# Mutating a minibinder against ribosomal protein L21

The target was 50S ribosomal protein L21 from an unclassified Sphingomonas, possibly a single domain of it.

Target sequence: MKGVGPRLAERLNSVGVTSFAQIAALSPDEAAALDAKLGDFQGRLSRDRWIDQAGYLASGDIEGFEGTFGKL

Starting binder: SNQLQNLPPGSLGFYLAIQYKEQKKMLRKYARKARKRDKRLYRLIKKAIRLVKLKEKGKIEASEVFDEVEKIYKEYKDIDPELGRRLKYYLN

The two are predicted to dock like this:
Amino acid sequence: MKGVGPRLAERLNSVGVTSFAQIAALSPDEAAALDAKLGDFQGRLSRDRWIDQAGYLASGDIEGFEGTFGKL
Amino acid sequence: SNQLQNLPPGSLGFYLAIQYKEQKKMLRKYARKARKRDKRLYRLIKKAIRLVKLKEKGKIEASEVFDEVEKIYKEYKDIDPELGRRLKYYLN
Repeated sequence: MKGVGPRLAERLNSVGVTSFAQIAALSPDEAAALDAKLGDFQGRLSRDRWIDQAGYLASGDIEGFEGTFGKL
Repeated sequence: SNQLQNLPPGSLGFYLAIQYKEQKKMLRKYARKARKRDKRLYRLIKKAIRLVKLKEKGKIEASEVFDEVEKIYKEYKDIDPELGRRLKYYLN
């Protein structure tokens, strides 16, 4: 997922987010609740379009991902 | 990279395992480049590789890896900007 390195991925695990499918399924209210838990990473979920990225990655749609976010 | 393209979507744990594997690969590349040119950088990178291996075994917390990587980043980001860019990825 673009914009998510190991430090942010470890933070996501620590707050109970463990899969791309889980991110792809977030409602707007759930996304806001997750964002509030991210400390110095707040705002990145919206800035980097995590729900859209995770939707492509969870389904294995790499072609769709690269058409929108650029090559991995 | 092609690794992300070919990996099943799924757990962030699997994603992290790939990230730590790629981090070691990158660190080994820079260790080879530093070995005869910068003994301090070489030692710092070798320590970082050891810490990643310990984290992969569950023997230390991830913060110990990030602290060592950040030390290298802060000291070398202006000396070797490409290494700095690569390390900054792993601090995100």

All structures and binding effects here were computed and would need confirming by experiment.

## L4Y+L91N

L4Y+L91N left predicted binding about the same as for the starting design. Binder L4, in helix 1, had rested against target L72, whereas the tyrosine hydrogen-bonded to target E10. Binder position 91 only grazed target R7 with either side chain. Elsewhere, binder Y15 gained contact with target V4, and binder N92 lost its backbone hydrogen bond to target R7. Gains and losses may have cancelled, and the starting design remained the running best.

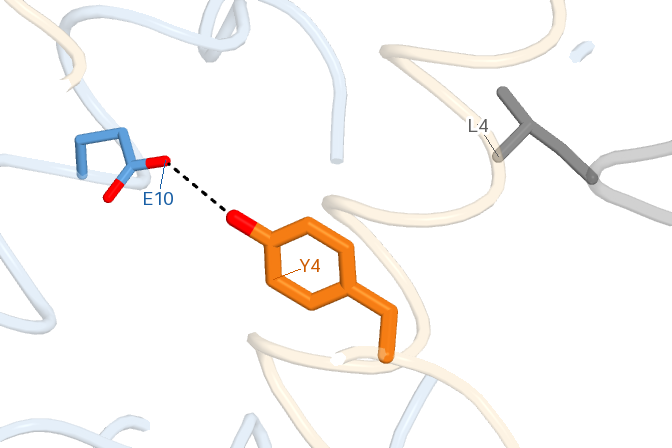
L4Y near target E10, with the old binder overlaid on the new pose (old side chain gray, new orange, target residues blue). Only one of the repeated predictions is pictured each time, with dashes for its possible hydrogen bonds; the text follows the consensus of the predictions, so the two can differ.

## E70G+Y90K

E70G+Y90K was predicted to weaken binding greatly. Binder Y90 had lain against target P6, and binder E70 had brushed target R7. The variant could not be placed reliably. Lysine removed an aromatic surface suited to proline, and glycine may have loosened helix 4, so either could have contributed.

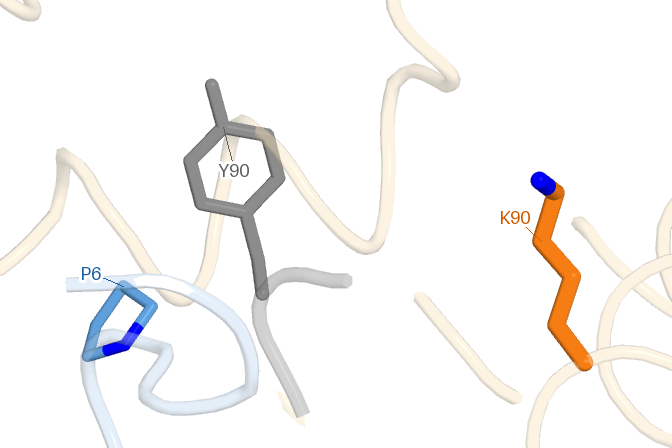
Y90K beside target P6, with the variant overlaid on the earlier pose.

## L16F+A62K+Y89R

With L16F+A62K+Y89R, predicted binding was much weaker. Binder L16 had covered target P6, A9 and E10, while binder A62 and Y89 had met target E10 and G5, respectively. No dependable pose emerged. Larger side chains at binder positions 16 and 62 may have crowded a close fit.

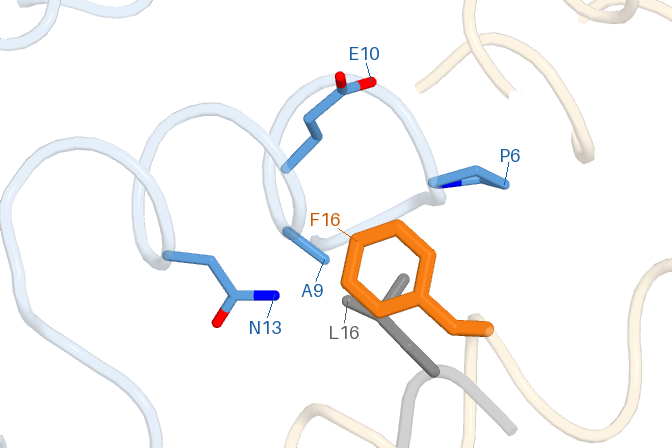
L16F with target P6, A9, E10 and N13.

## P9L+Q19N+F66S

P9L+Q19N+F66S was far less likely to bind, by the model. Binder P9 had touched target A58, binder Q19 target P6, and binder F66 target P6, R7 and E10. The new contacts were uncertain. Serine could hardly replace the broad phenylalanine ring, although its effect was not isolated.

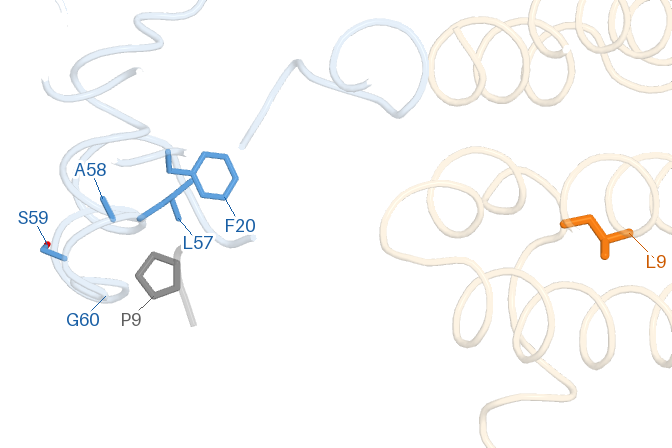
P9L near target F20, L57 and A58, with the variant overlaid on the earlier pose.

## P9T+G10Y

P9T+G10Y was predicted to destabilize the complex severely. In this binder loop, P9 had contacted target A58, and G10 had shared a backbone hydrogen bond with target F20. The model found no convincing placement. Proline restricts a backbone and glycine permits unusual turns, so replacing both may have reshaped the loop.

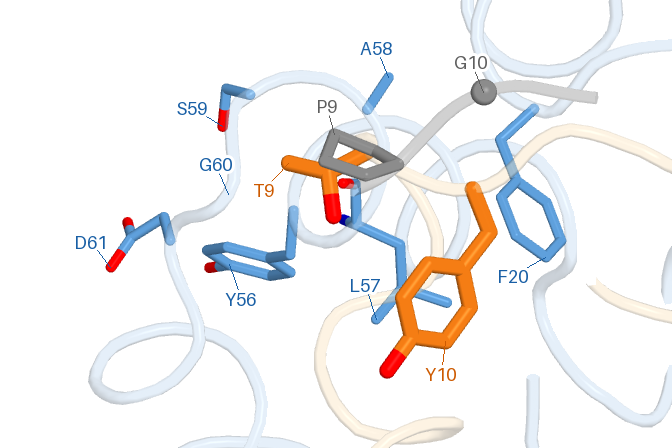
P9T+G10Y near target F20 and Y56 through D61, with the variant overlaid on the earlier pose.

## P9E+S11E+Q19F

Predicted binding was far weaker for P9E+S11E+Q19F. Binder S11, in helix 2, had skimmed target T18 and S19, while binder P9 and Q19 had met target A58 and P6, respectively. Without a trustworthy pose, the contacts could not distinguish the effects of added charge, added bulk and the lost proline.

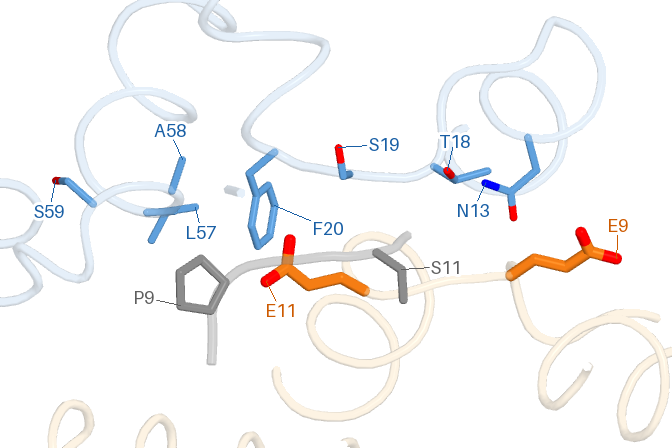
S11E and P9E with target residues including T18, S19, F20 and A58.

## S1N+L4Q+P9L

S1N+L4Q+P9L was predicted to weaken binding sharply. Target L72 had formed a backbone hydrogen bond with binder S1 and a nonpolar contact with binder L4. The variant's position was unresolved. Like earlier variants lacking binder P9, it may have suffered from a less constrained loop.

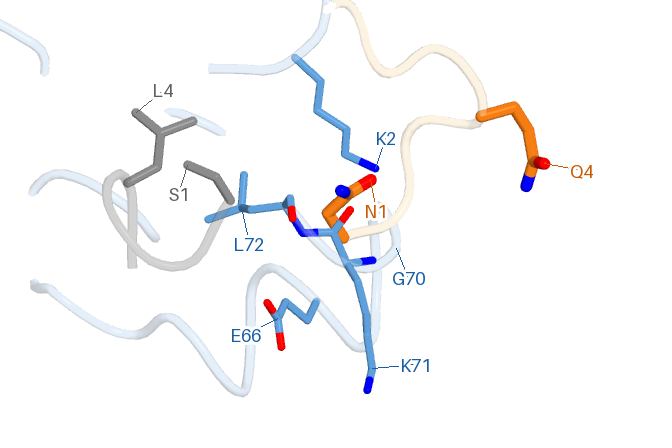
L4Q and S1N near target K71 and L72, with the variant overlaid on the earlier pose.

## Y20F+A62Y+F66N

By the model, Y20F+A62Y+F66N was less likely to bind. Each original binder residue had contacted target E10, Y20 through a hydrogen bond. No reliable pose was obtained, but plausible costs included the missing hydroxyl at binder position 20, extra bulk at 62 and the lost ring at 66.

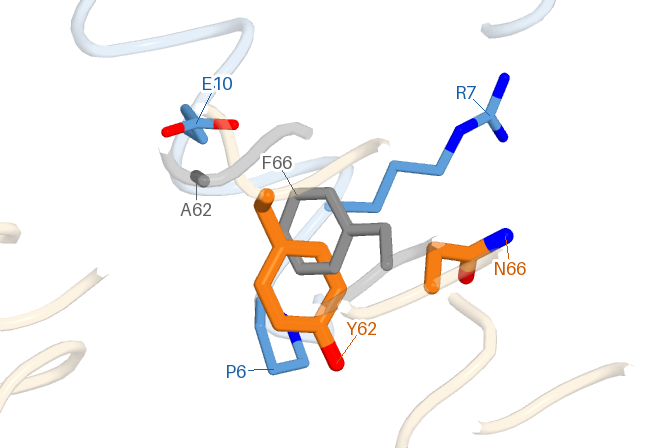
A62Y and F66N with target P6, R7 and E10.

## P9D+F66D

P9D+F66D made predicted binding much weaker. It removed the proline beside target A58 and the ring spanning target P6, R7 and E10, leaving the arrangement uncertain. As with serine and asparagine at binder position 66, lost packing may have mattered, here perhaps compounded by repulsion from target E10.

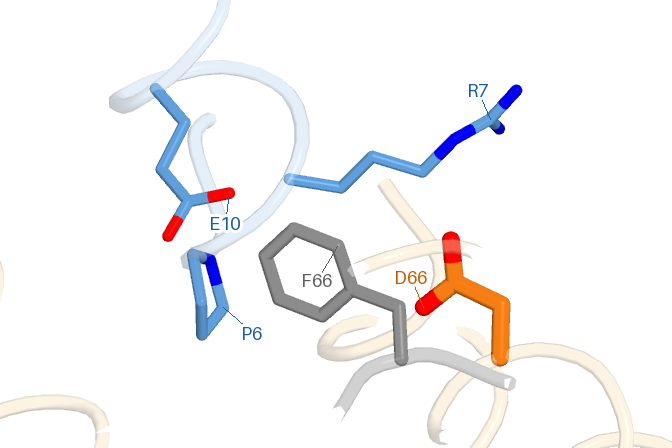
F66D with target P6, R7 and E10.

## P9A+L12V+F66A

P9A+L12V+F66A was predicted to destabilize the complex greatly. Binder L12 had nestled among target L12, V17, T18 and F20. Valine is shorter and less suited to helices, while the alanines trimmed side chains facing target A58 and the target P6 patch. Reduced packing was a plausible cause, though no clear pose supported it.

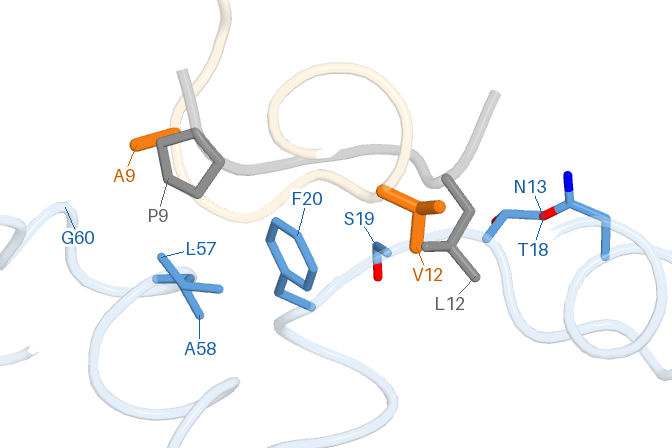
L12V and P9A with target residues including T18, F20 and A58.

## E61D+E68N

With E61D+E68N, predicted binding was stronger, and the variant became the running best. Neither binder position, 61 in a loop or 68 in helix 4, held a steady target contact before or after, so contacts did not explain the gain. Shortening one acidic side chain and neutralizing another may have acted within the binder. Both mutations were carried forward.

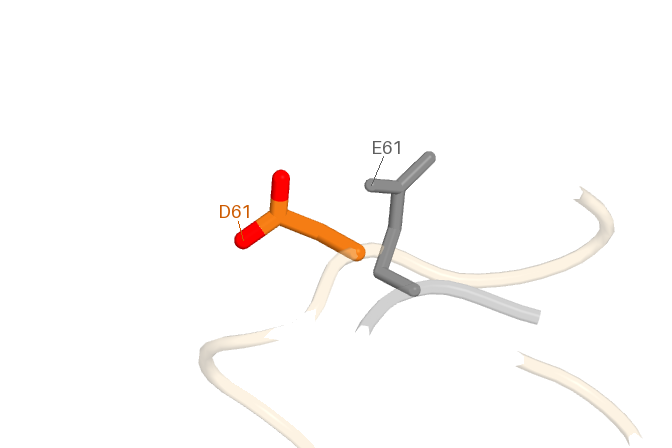
E61D, with no target residue close enough to draw.

## S11E+Q19A

S11E+Q19A was far less likely to bind than the new running best, by the model. Binder S11 had lightly touched target T18 and S19, and binder Q19 had leaned on target P6. The variant lacked a credible pose, so the cause remained open.

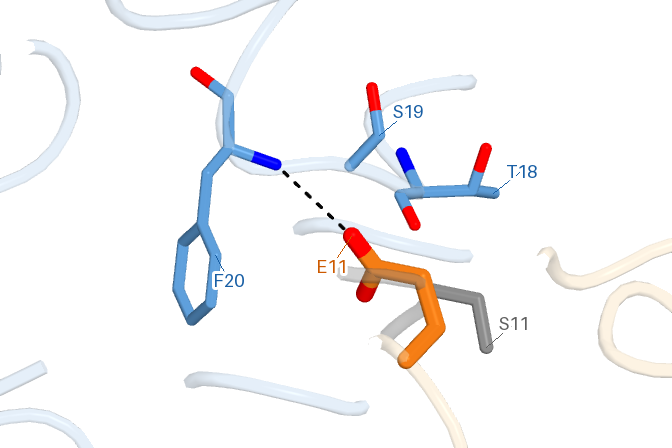
S11E with target T18, S19 and F20.

## S1N+S11E

For S1N+S11E, predicted binding was much weaker. Binder S1 had no persistent target contact in the running best, and binder S11 only grazed target T18 and S19. These slight contacts did not explain the drop, and the new ones could not be established.

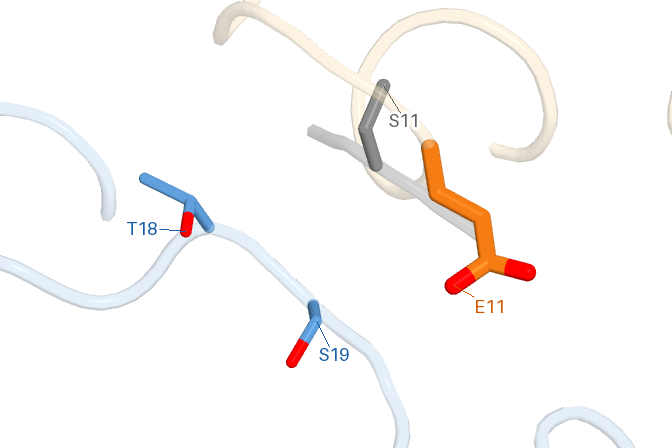
S11E with target T18 and S19.

## L4V+L12F+Y15L

L4V+L12F+Y15L left predicted binding essentially unchanged and was not kept. Binder F12 retained leucine's contacts and also reached target M1, S19 and I23. Binder Y15 had contacted target A9 and F20 and hydrogen-bonded to the backbone of target V4, whereas L15 made only glancing contacts. Binder Q19 now bonded to that backbone, and binder position 4 remained disengaged. These gains may have offset the lost tyrosine.

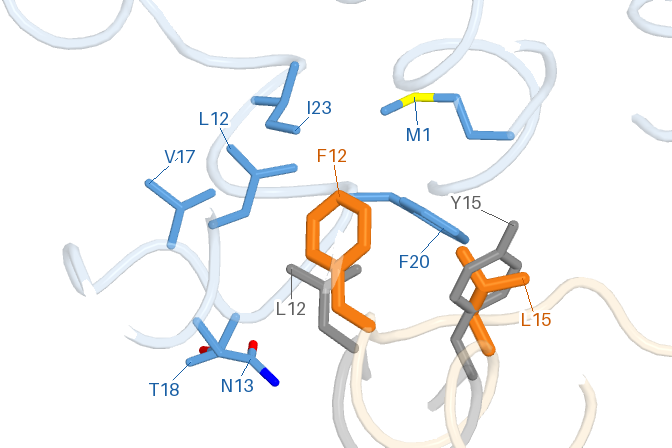
L12F and Y15L with target residues including M1, L12, V17, F20 and I23.

## N2E+L4G+Y15G

N2E+L4G+Y15G was predicted to weaken binding. Binder positions 2 and 4 had no lasting target contacts, and G15 merely brushed target N13 and T18. The pose shifted: binder F14 met target M1, V4 and L12, while binder L12 left target L12 and V17, and binder G10 lost its bond to target F20. Glycine at 15 may have removed an anchor and loosened helix 2.

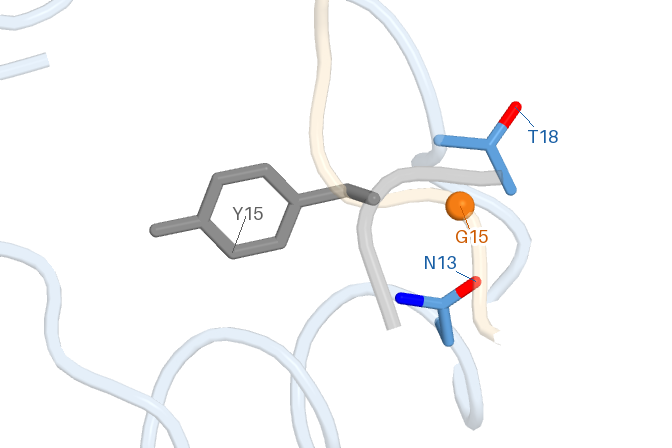
Y15G near target N13 and T18, with the old binder overlaid on the new pose.

## S11E+Q19A+E64V

S11E+Q19A+E64V was predicted to strengthen binding greatly and became the running best. Where serine had made only light contact, binder E11 lay against target S19 and F20 and hydrogen-bonded to the backbones of target T18 and F20. Binder A19 kept the contact with target P6, and binder E70 gained a salt bridge to target R7. Binder Y15 exchanged its bond to target V4 for packing against target G5 and P6, while binder G10 and L12 lost their interactions with target F20.

Only E64V separated this variant from S11E+Q19A, so it made the difference in this background. Yet binder position 64, in helix 4, had no steady target contact either way. Its effect may have been indirect, and contacts did not explain the reversal.

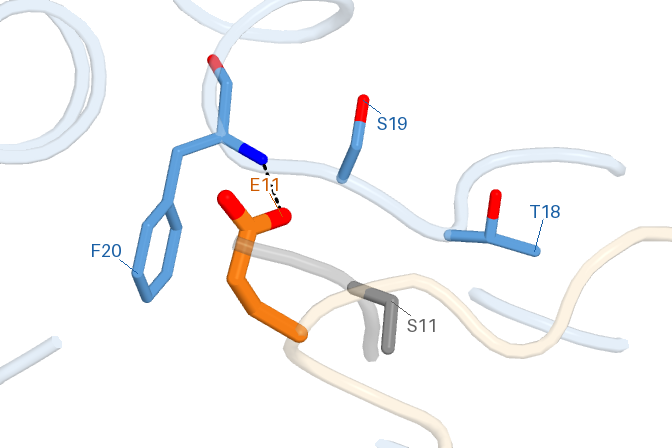
S11E beside target T18, S19 and F20.

## Y15S+N92L

Predicted binding was far weaker with Y15S+N92L. Binder S15 lost the tyrosine's contacts with target G5, P6 and A9. Binder L92 made backbone hydrogen bonds with target G5, R7 and L8 but lost asparagine's bond to target R44. The pose shifted, and binder E11 lost its bonds to target T18 and F20. Either the missing ring or the missing amide could have contributed.

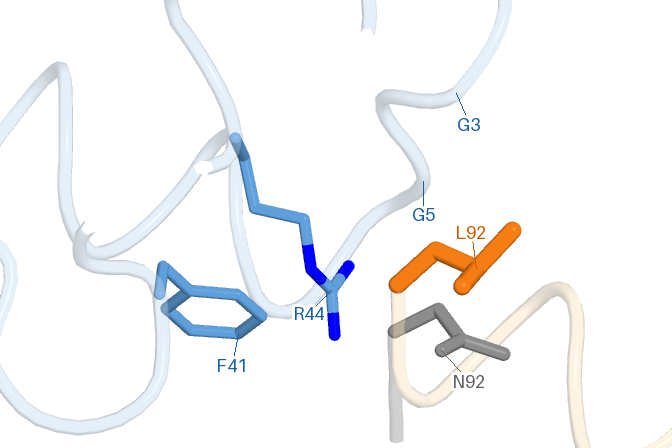
N92L with target G3, G5, F41 and R44.

## The overall best and what the target favors

The best design carried S11E+Q19A+E61D+E64V+E68N.

Final sequence: SNQLQNLPPGELGFYLAIAYKEQKKMLRKYARKARKRDKRLYRLIKKAIRLVKLKEKGKIDASVVFDNVEKIYKEYKDIDPELGRRLKYYLN

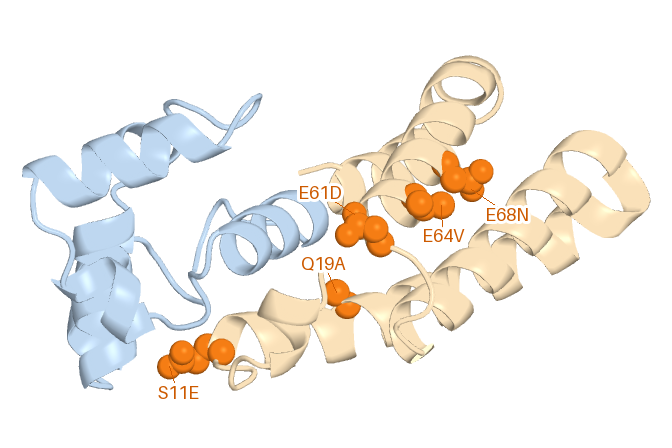
The final complex, with the target pale blue, the binder pale orange and side chains that differ from the start as orange spheres.

The predictions favored nonpolar and aromatic surfaces around target P6, supplied by binder Y15, L16, A19, F66, Y89 and Y90. Nearby charges had complementary partners: binder K55 and the Y20 hydroxyl met target E10, with small binder A62 alongside, and binder D67 and E70 paired with target R7. Polar binder N92 bonded to target R44 and the backbones of target R7 and L8.

Along target T18 to F20, the predictions favored a sizeable hydrophobic residue at binder position 12. Glutamate at binder position 11 was favored only together with Q19A+E64V. Mutations removing acidic side chains from binder positions 64 and 68, outside the interface, also accompanied predicted gains.

The predictions disfavored variants that replaced binder P9 or F66, enlarged A62, or reduced Y15 to glycine or serine. Because every variant combined mutations, these preferences remained inferences.